# Mutating an antibody Fv against proteinase inhibitor I13

The binder covers a surface of proteinase inhibitor I13, from flowering plants (Mesangiospermae), that spans a glutamate-rich helix, neighbouring strands and loops that mix charged and hydrophobic side chains.

Target sequence: MFFNKQARMSTDCQGKSSWPELVGARGEAAATRIEEENPRVDAIVVVEGRDSVITDFRCDRVWVWVNSNGVVVRRPFIG

Starting Fv: VH: QVQLVQSGAEVKKPGASVKVSCKAFGYTFTKHKIHWVRQAPGQGLEWVGWIKPRLGYTNYAQKFQGRVTMTRDTSISTAYMELSRLRSDDTAVYYCARDHRIPSSLDIWGQGTMVTVSS VL: DIQMTQSPSSVSASVGDRVTIACRASESVSTNLNWYQQRPGKAPQLLIYAAFLLQSGVPSRFSGSGSGTDFTLTINSLQPEDFATYYCQQDNNYTYTFGGGTKLEIK

The two are predicted to dock like this:
Amino acid sequence: MFFNKQARMSTDCQGKSSWPELVGARGEAAATRIEEENPRVDAIVVVEGRDSVITDFRCDRVWVWVNSNGVVVRRPFIG
Amino acid sequence: QVQLVQSGAEVKKPGASVKVSCKAFGYTFTKHKIHWVRQAPGQGLEWVGWIKPRLGYTNYAQKFQGRVTMTRDTSISTAYMELSRLRSDDTAVYYCARDHRIPSSLDIWGQGTMVTVSS
Amino acid sequence: DIQMTQSPSSVSASVGDRVTIACRASESVSTNLNWYQQRPGKAPQLLIYAAFLLQSGVPSRFSGSGSGTDFTLTINSLQPEDFATYYCQQDNNYTYTFGGGTKLEIK
């Protein structure tokens, strides 16, 4: 599942596409900020080690990976 | 039990507006987009648009830009669709549907609201 | 917008038959393709999402396949309750487009 998702993202996806500045933020606050900065995406909080996600690519989705304390642990990006 | 319950049938004259409601039960309303889809008598399904209840953002099909407004009231878990400047070809059943979002699909549908536009 | 073309527009078949319904997208939608069943007088119901995943409660005689632009819905061993209209729907790239529908009539 490691083919070039970002190449497809850059051709089809609109607006801001990554939020590295949100690592360390609270997950729900990060999701809100992401949707404020790109209203076209759904920012979905998922818990590392608990949740699994489908590995498809979507221009309208950002996975917000948090630890068990609800703190963002991966750089959020469109995919 | 997860469900969407819509307001009752409406009869309108051309030029009027209609506002259809869609109340959500059994899930966290703010975590899922609500789509509106219509179906004219004997015809197929036509996407009207969606609203994101958390922040109120919307996205409308180009055909409805300027005539449709989607809103929500998160305190009562209810989405609304208002269609203005009605004409006879707006006669249709209007459905609301929840976007599951993981992955995206319209997994729960309201029962539909018949809107009849006649002179 | 992405256009979705369904074929055939209608089909008649007998109980027990295998029926295949096609859906073609005007440009690639990857696997972002859903199938819905609408029985007469009822709201649509989700059958298949992500091109091939069955929704909970859907009988295993239903299956979906395809990716990119060409998709199929297959009903193995058709049952009387499968009399309905079937719609494909893409949800790629910010808009949502339904196919024109395929009406399945049971002989």
């Amino acid at each position: 599942m490691f083919f070039n998702k970002q190449a497809r993202m850059s051709t089809d996806c609109q607006g801001k596409s990554s939020w590295p500045e949100l690592v360390g933020a609270r997950g729900e606050a990060a999701a809100t900020r992401i949707e404020e900065e790109n209203p076209r995406v759904d920012a979905i909080v998922v818990v590392e080690g608990r949740d699994s996600v489908i590995t498809d690519f979507r221009c309208d989705r950002v996975w917000v990976w948090v630890n068990s304390n609800g703190v963002v642990v991966r750089r959020p990006f469109i995919g | 039990q997860v469900q969407l319950v819509q307001s009752g049938a409406e009869v309108k004259k051309p030029g009027a507006s209609v506002k259809v409601s869609c109340k959500a039960f059994g899930y966290t309303f703010t975590k899922h987009k609500i789509h509106w889809v219509r179906q004219a008598p004997g015809q197929g399904l036509e996407w009207v648009g969606w609203i994101k209840p958390r922040l109120g953002y919307t996205n409308y099909a180009q055909k409805f830009q300027g005539r449709v407004t989607m809103t929500r009231d998160t305190s009562i878990s209810t989405a609304y669709m208002e269609l203005s400047r009605l004409r006879s070809d707006d006669t249709a059943v209007y459905y609301c549907a929840r976007d599951h979002r993981i992955p995206s699909s319209l997994d729960i549908w309201g029962q539909g609201t018949m809107v009849t536009v006649s002179s | 917008d992405i256009q979705m073309t369904q074929s055939p527009s209608s089909v008649s078949a007998s109980v027990g038959d295998r029926v295949t319904i096609a859906c073609r997208a005007s440009e690639s939608v990857s696997t972002n393709l859903n199938w819905y069943q609408q029985r007469p007088g009822k709201a649509p119901q989700l059958l298949i999402y992500a091109a091939f995943l069955l929704q909970s409660g859907v009988p295993s005689r239903f299956s979906g396949s395809g990716s990119g632009t060409d998709f199929t819905l297959t009903i193995n061993s058709l049952q009387p309750e499968d009399f309905a209209t079937y719609y494909c729907q893409q949800d790629n790239n910010y808009t949502y487009t339904f196919g024109g529908g395929t009406k399945l009539e049971i002989k």

Every structure and outcome here comes from computation, and none from measurement. Binder residues carry VH or VL and are numbered sequentially along each chain, while residues without a prefix belong to the target.

## Round 1: VL p.Ser30Glu

With VL p.Ser30Glu, the binder is predicted to perform like the running best, currently the starting Fv. In CDR-L1, VL Ser30 has no consistent target contact, and the longer glutamate only grazes Phe57, finding no partner for its charge. Serine stays.

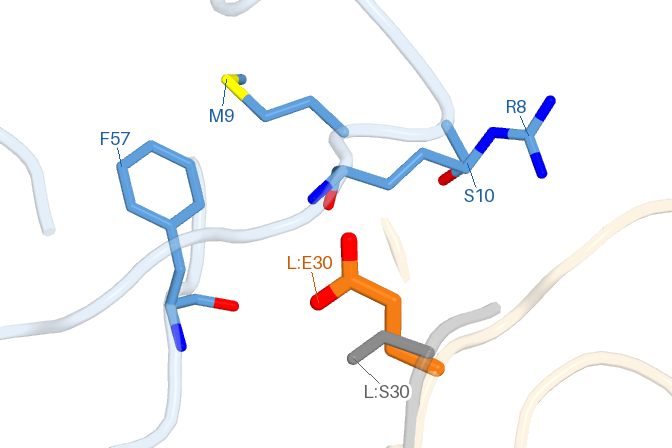
VL p.Ser30Glu near Met9 and Phe57, with the old side chain gray, the new one orange and target residues blue. These views use one predicted model apiece and draw its polar contacts as dashes; a bond that most other predictions lack is treated as absent in the text.

## Round 2: VH p.Lys33Tyr

The sequence containing VH p.Lys33Tyr is predicted to bind more loosely than the running best. In CDR-H1, VH Lys33 forms a salt bridge with Asp42, whereas tyrosine merely rests against it. The pose shifts, VH Lys52 loses its own bridge to Asp42, and VL Tyr94 leaves Gln14.

VH Arg101 picks up Asp42 and the Ala43 backbone, apparently without making up the loss. Removing the positive charge, adding a bulky ring, or both may be responsible. Lysine stays.

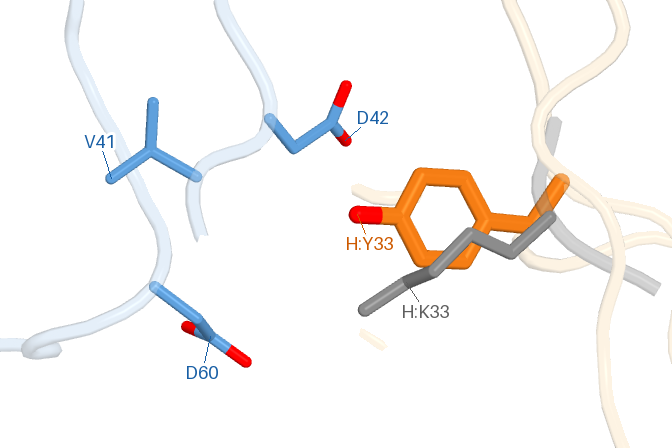
VH p.Lys33Tyr beside Val41, Asp42 and Asp60.

## Round 3: VL p.Asn93Trp

Applied to the running best, VL p.Asn93Trp is binding-neutral in the model. VL Asn93, in CDR-L3, only brushes Asp12, while tryptophan lies against Met9, Phe57, Arg58 and Cys59. Its neighbour VL Tyr94 loses both packing and a backbone hydrogen bond with Gln14, which may cancel the gain. The mutation is not kept.

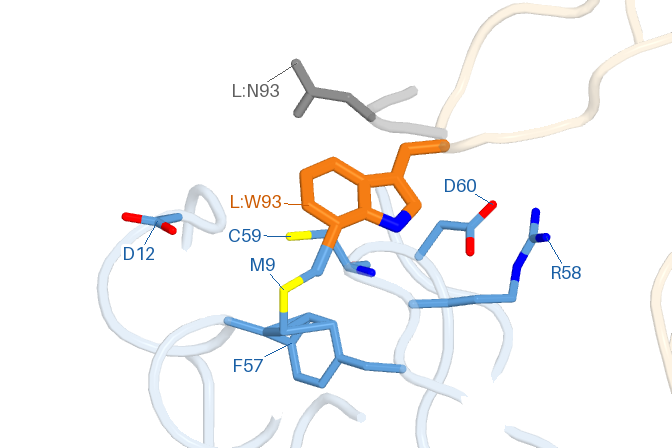
VL p.Asn93Trp among Met9, Asp12, Phe57, Arg58 and Cys59.

## Round 4: VH p.Ile102Pro and VL p.Asp91Asn

The variant with VH p.Ile102Pro and VL p.Asp91Asn behaves, by prediction, as a binder equivalent to the running best. In CDR-H3, proline keeps isoleucine's contact with Ile44 and also meets Trp63. In CDR-L3, asparagine retains the main-chain hydrogen bond to Arg58 but gives up aspartate's salt bridge.

Elsewhere, VH Arg101 pairs with Asp42 and VL Asn93 bonds to the Cys59 backbone, so gains and losses may balance. Neither mutation goes forward.

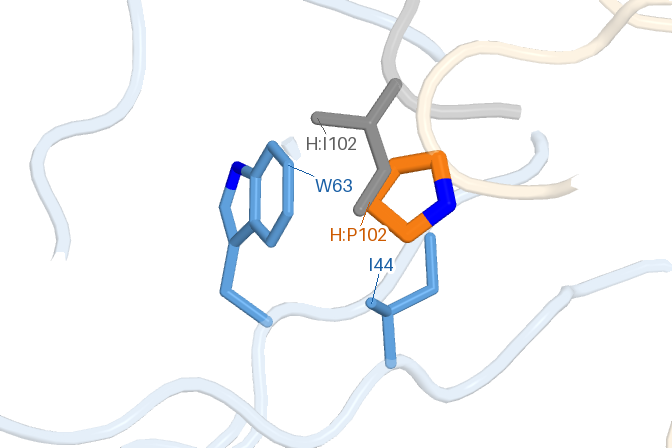
VH p.Ile102Pro beside Ile44 and Trp63.

## Round 5: VH p.Arg54Lys and VL p.Tyr94Ala

Engineered into the running best, VH p.Arg54Lys and VL p.Tyr94Ala loosen predicted binding. In CDR-H2, VH Arg54 bridges to Glu28 and Glu35 on the helix, whereas lysine, despite its matching charge, only hydrogen-bonds to Thr32.

VL Tyr94 nestles against Cys13, Gln14, Arg40, Cys59 and Asp60 and bonds to the Gln14 and Cys59 backbones. Alanine reaches only Arg40. VH Pro103 also loses Ile54. Either mutation could explain the decline, and both are dropped.

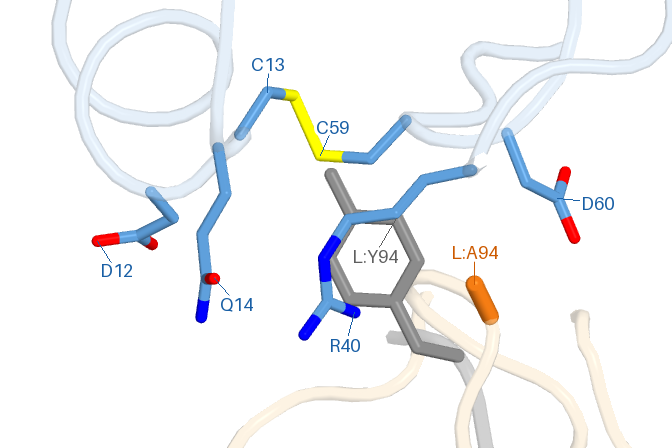
VL p.Tyr94Ala among Cys13, Gln14, Arg40, Cys59 and Asp60.

## Round 6: VL p.Asn32Lys

Predicted affinity following VL p.Asn32Lys turns out higher than that of the running best. In CDR-L1, VL Asn32 hydrogen-bonds to Arg58. Lysine instead lies along Arg58, bonds to the Phe57 backbone and forms a salt bridge with Asp56.

Its length and terminal charge probably suit this loop by reaching an acid that asparagine leaves unused. Although VH Lys52 loses its bridge to Asp42, this design becomes the running best.

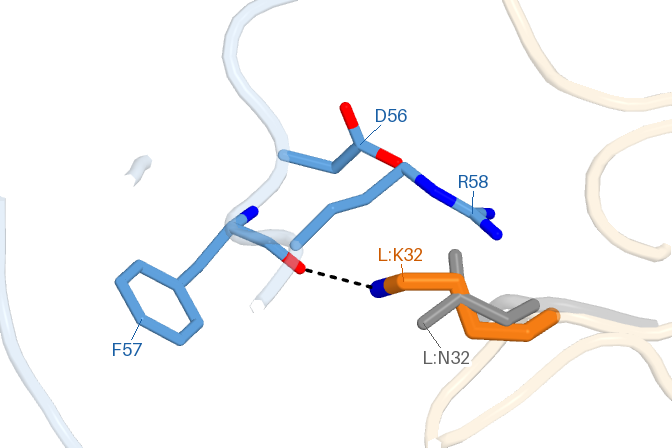
VL p.Asn32Lys beside Asp56, Phe57 and Arg58.

## Round 7: VH p.Tyr57Phe

With VH p.Tyr57Phe, the binder is computed to match the running best. Either ring at this CDR-H2 position sits against Glu36 and Pro39, suggesting that the hydroxyl contributes little. Tyrosine stays.

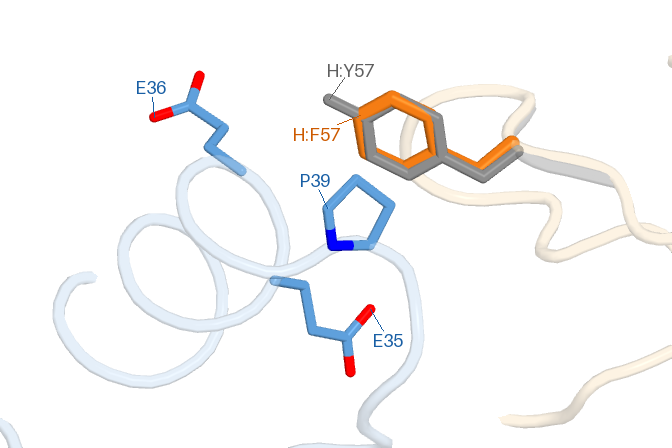
VH p.Tyr57Phe near Glu35, Glu36 and Pro39.

## Round 8: VH p.Ile102Val

The sequence containing VH p.Ile102Val is expected to bind about as tightly as the running best. VH Ile102 now touches both Ile44 and Trp63, and valine does the same with one carbon fewer. The mutation is set aside.

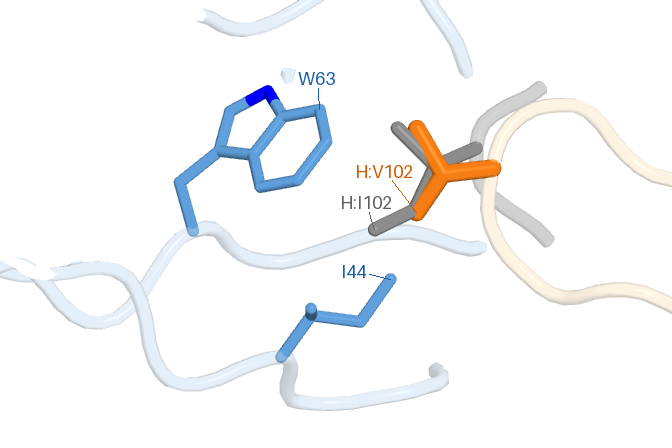
VH p.Ile102Val beside Ile44 and Trp63.

## Round 9: VL p.Asn93Asp

Applied to the running best, VL p.Asn93Asp is neutral for predicted binding. Asparagine has no stable contact here, while aspartate bonds to the Cys59 backbone but brings its negative charge close to Asp60. VL Tyr94 also loses its hold on Gln14 and its packing against Cys59. These costs plausibly offset the new bond, and asparagine stays.

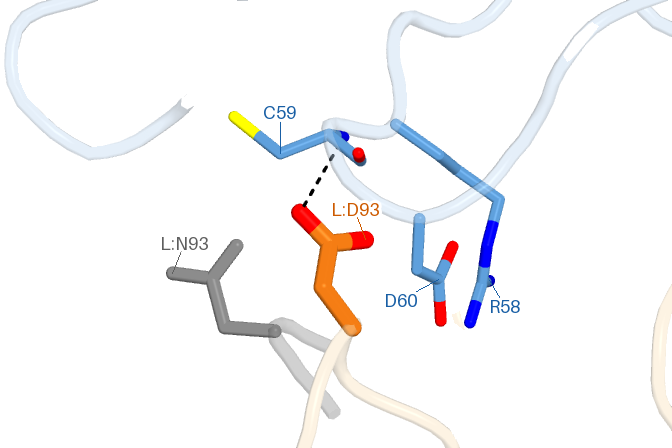
VL p.Asn93Asp near Arg58, Cys59 and Asp60, with the old binder superimposed on the new pose.

## Round 10: VH p.Tyr57Phe and VH p.Ile102Gln

The variant with VH p.Tyr57Phe and VH p.Ile102Gln is modelled as equivalent to the running best. Phenylalanine again preserves contact with Glu36 and Pro39. Glutamine leans on Ile44 and Trp63 as isoleucine does, with no hydrogen bond from its amide to the target. VH Lys52 regains Asp42 without evident benefit. Neither mutation is kept.

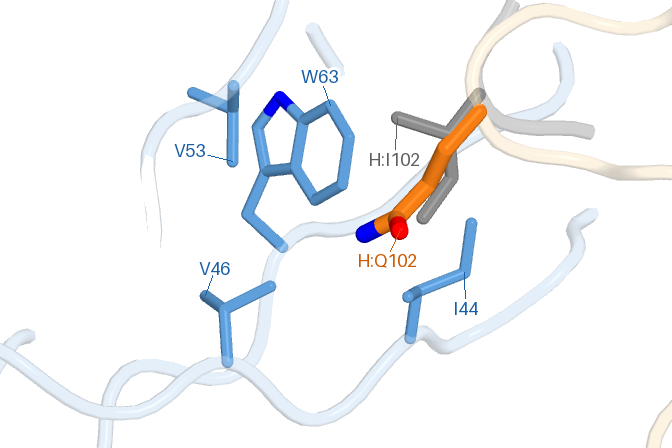
VH p.Ile102Gln among Ile44, Val46, Val53 and Trp63.

## Round 11: VH p.His100Asn and VH p.Pro103Thr

Engineered into the running best, VH p.His100Asn and VH p.Pro103Thr tighten predicted binding. Both lie in CDR-H3, where neither residue at VH position 100 holds a lasting target contact. VH Pro103 rests on Ile54, whereas threonine hydrogen-bonds through its own backbone to Arg58. Around Asp42, VH Lys52 recovers its bridge and VH Arg101 adds packing, though the like-charged VH Asp99 also draws near.

Replacing proline frees a backbone NH and may let the loop settle differently, but the mutations' contributions cannot be separated. Both enter the running best.

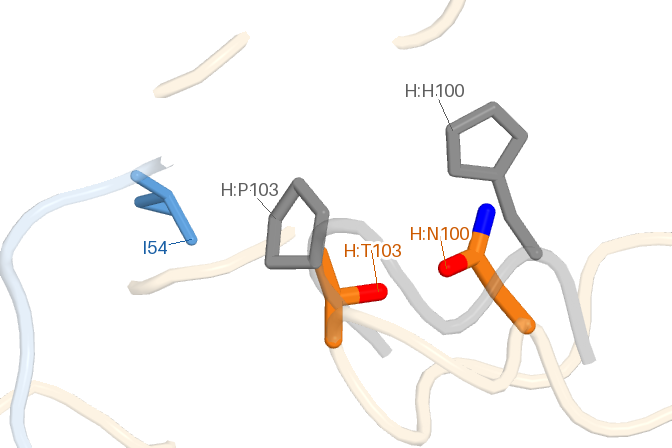
VH p.His100Asn and VH p.Pro103Thr, shown with Ile54.

## Round 12: VL p.Ser28Gly

Computed affinity following VL p.Ser28Gly turns out essentially unchanged. Neither serine nor glycine at this CDR-L1 position steadily engages the target. VH Arg54 loses a hydrogen bond to Thr32, while VL Lys32 no longer brings its charge close to Arg58. Serine stays.

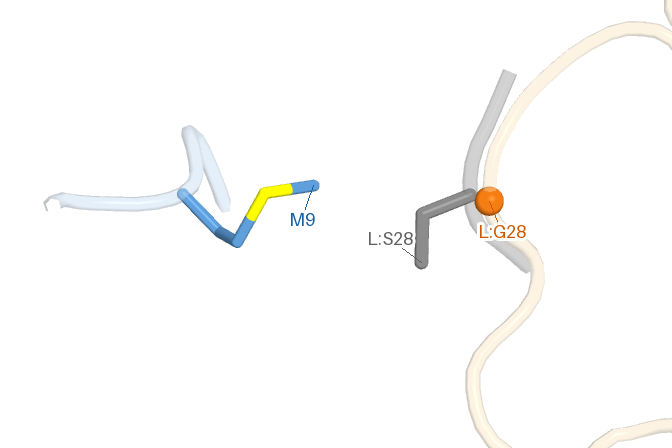
VL p.Ser28Gly, shown with Met9.

## Round 13: VL p.Tyr96Phe

With VL p.Tyr96Phe, the binder is predicted to perform like the running best. In CDR-L3, tyrosine just skims Asp60, and phenylalanine gives up that marginal contact. The bond from VH Arg54 to Thr32 again disappears at no apparent cost. Tyrosine stays.

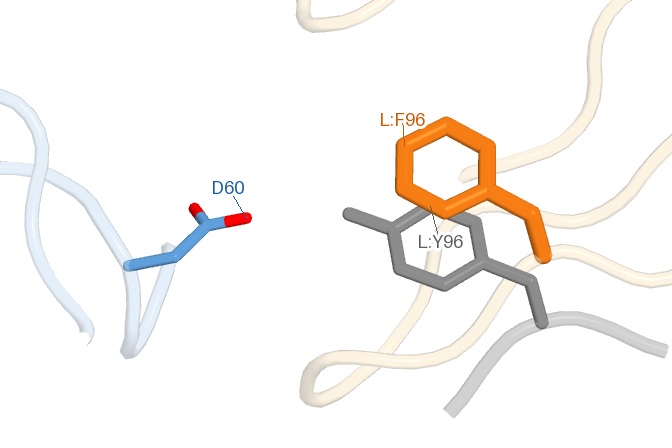
VL p.Tyr96Phe, shown with Asp60.

## Round 14: VL p.Ser28Thr and VL p.Tyr94Leu

The sequence containing VL p.Ser28Thr and VL p.Tyr94Leu binds with about the same modelled tightness as the running best. Threonine, like serine, makes no firm contact. Leucine keeps tyrosine's packing against Arg40 and Asp60 but loses Gln14 and Cys59.

The pose shifts, laying VH Arg54 against Ala31, Thr32 and Glu35 and breaking a bond from VH Ser104 to Arg58. Leucine's bulk and the added helix packing may compensate for the losses. Neither mutation goes forward.

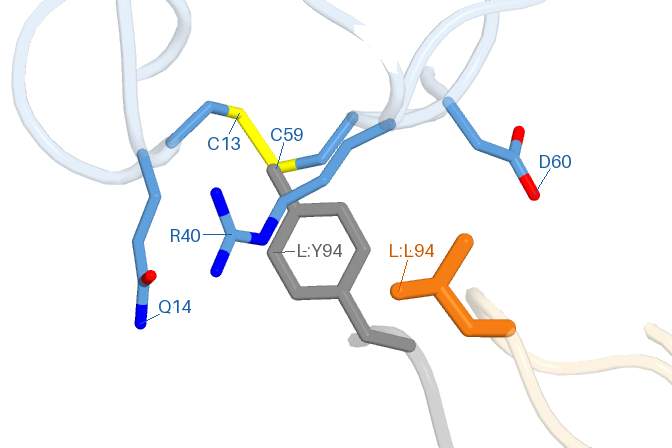
VL p.Tyr94Leu among Gln14, Arg40, Cys59 and Asp60.

## Round 15: VH p.Ile102Gln

Applied to the running best, VH p.Ile102Gln favors predicted binding. Isoleucine touches Ile44 and Trp63 and bonds through its main chain to Arg61. Glutamine gives up Ile44, keeps the rest and adds a hydrogen bond to the Ile54 backbone. VH Thr103 also settles against Ile54, and VH Leu55 against Glu35.

The same glutamine finds no such bond in round 10, so the intervening CDR-H3 mutations probably help position its amide. It is carried forward.

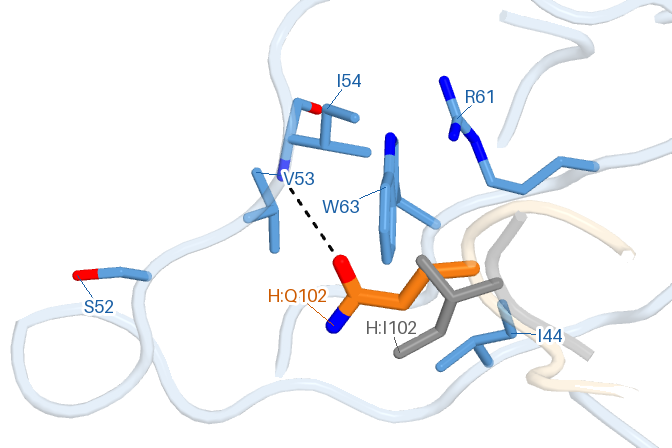
VH p.Ile102Gln among Ile44, Ile54, Arg61 and Trp63.

## The final design and what this target wants

The best design combines VL p.Asn32Lys with VH p.His100Asn, VH p.Ile102Gln and VH p.Pro103Thr. It is predicted to bind far better than the starting Fv, with a confidently modelled interface.

Final Fv: VH: QVQLVQSGAEVKKPGASVKVSCKAFGYTFTKHKIHWVRQAPGQGLEWVGWIKPRLGYTNYAQKFQGRVTMTRDTSISTAYMELSRLRSDDTAVYYCARDNRQTSSLDIWGQGTMVTVSS VL: DIQMTQSPSSVSASVGDRVTIACRASESVSTKLNWYQQRPGKAPQLLIYAAFLLQSGVPSRFSGSGSGTDFTLTINSLQPEDFATYYCQQDNNYTYTFGGGTKLEIK

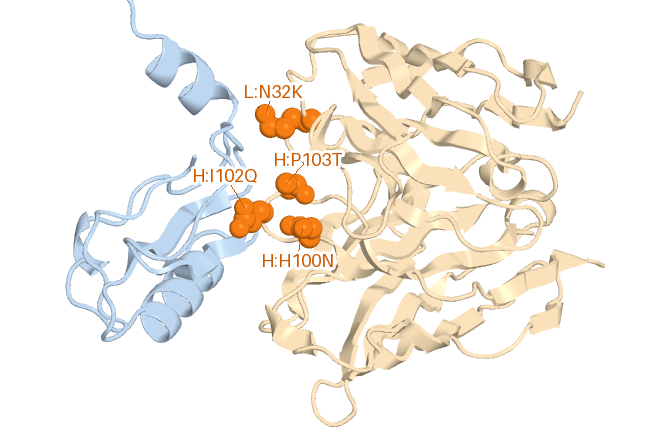
The whole final complex, with the target pale blue, the binder pale orange and side chains that differ from the start as orange spheres.

The predictions favor positive side chains facing the target's acids. In the final model, VL Lys32 pairs with Asp56, VH Lys33 with Asp42, VH Lys31 with Glu28 and VH Lys52 with Glu35. VL Asp91 complements Arg58, although asparagine is tolerated in a paired mutation.

In CDR-H3, they favor polar residues in combination: VH Asn100 with VH Thr103 and, in that setting, VH Gln102 reaching the Ile54 backbone. VH Ser104 bonds to Arg58 and Asp60. For packing, either tyrosine or phenylalanine suits VH position 57 over Pro39, and a large side chain appears to suit VL position 94 against Arg40 and Asp60.

The predictions argue against tyrosine at VH position 33, and against combining lysine at VH position 54 with alanine at VL position 94. The substitutions tried at peripheral VL positions 28, 30 and 96 offer no computed gain, nor do new contacts at VL position 93 that come with a disturbed VL Tyr94.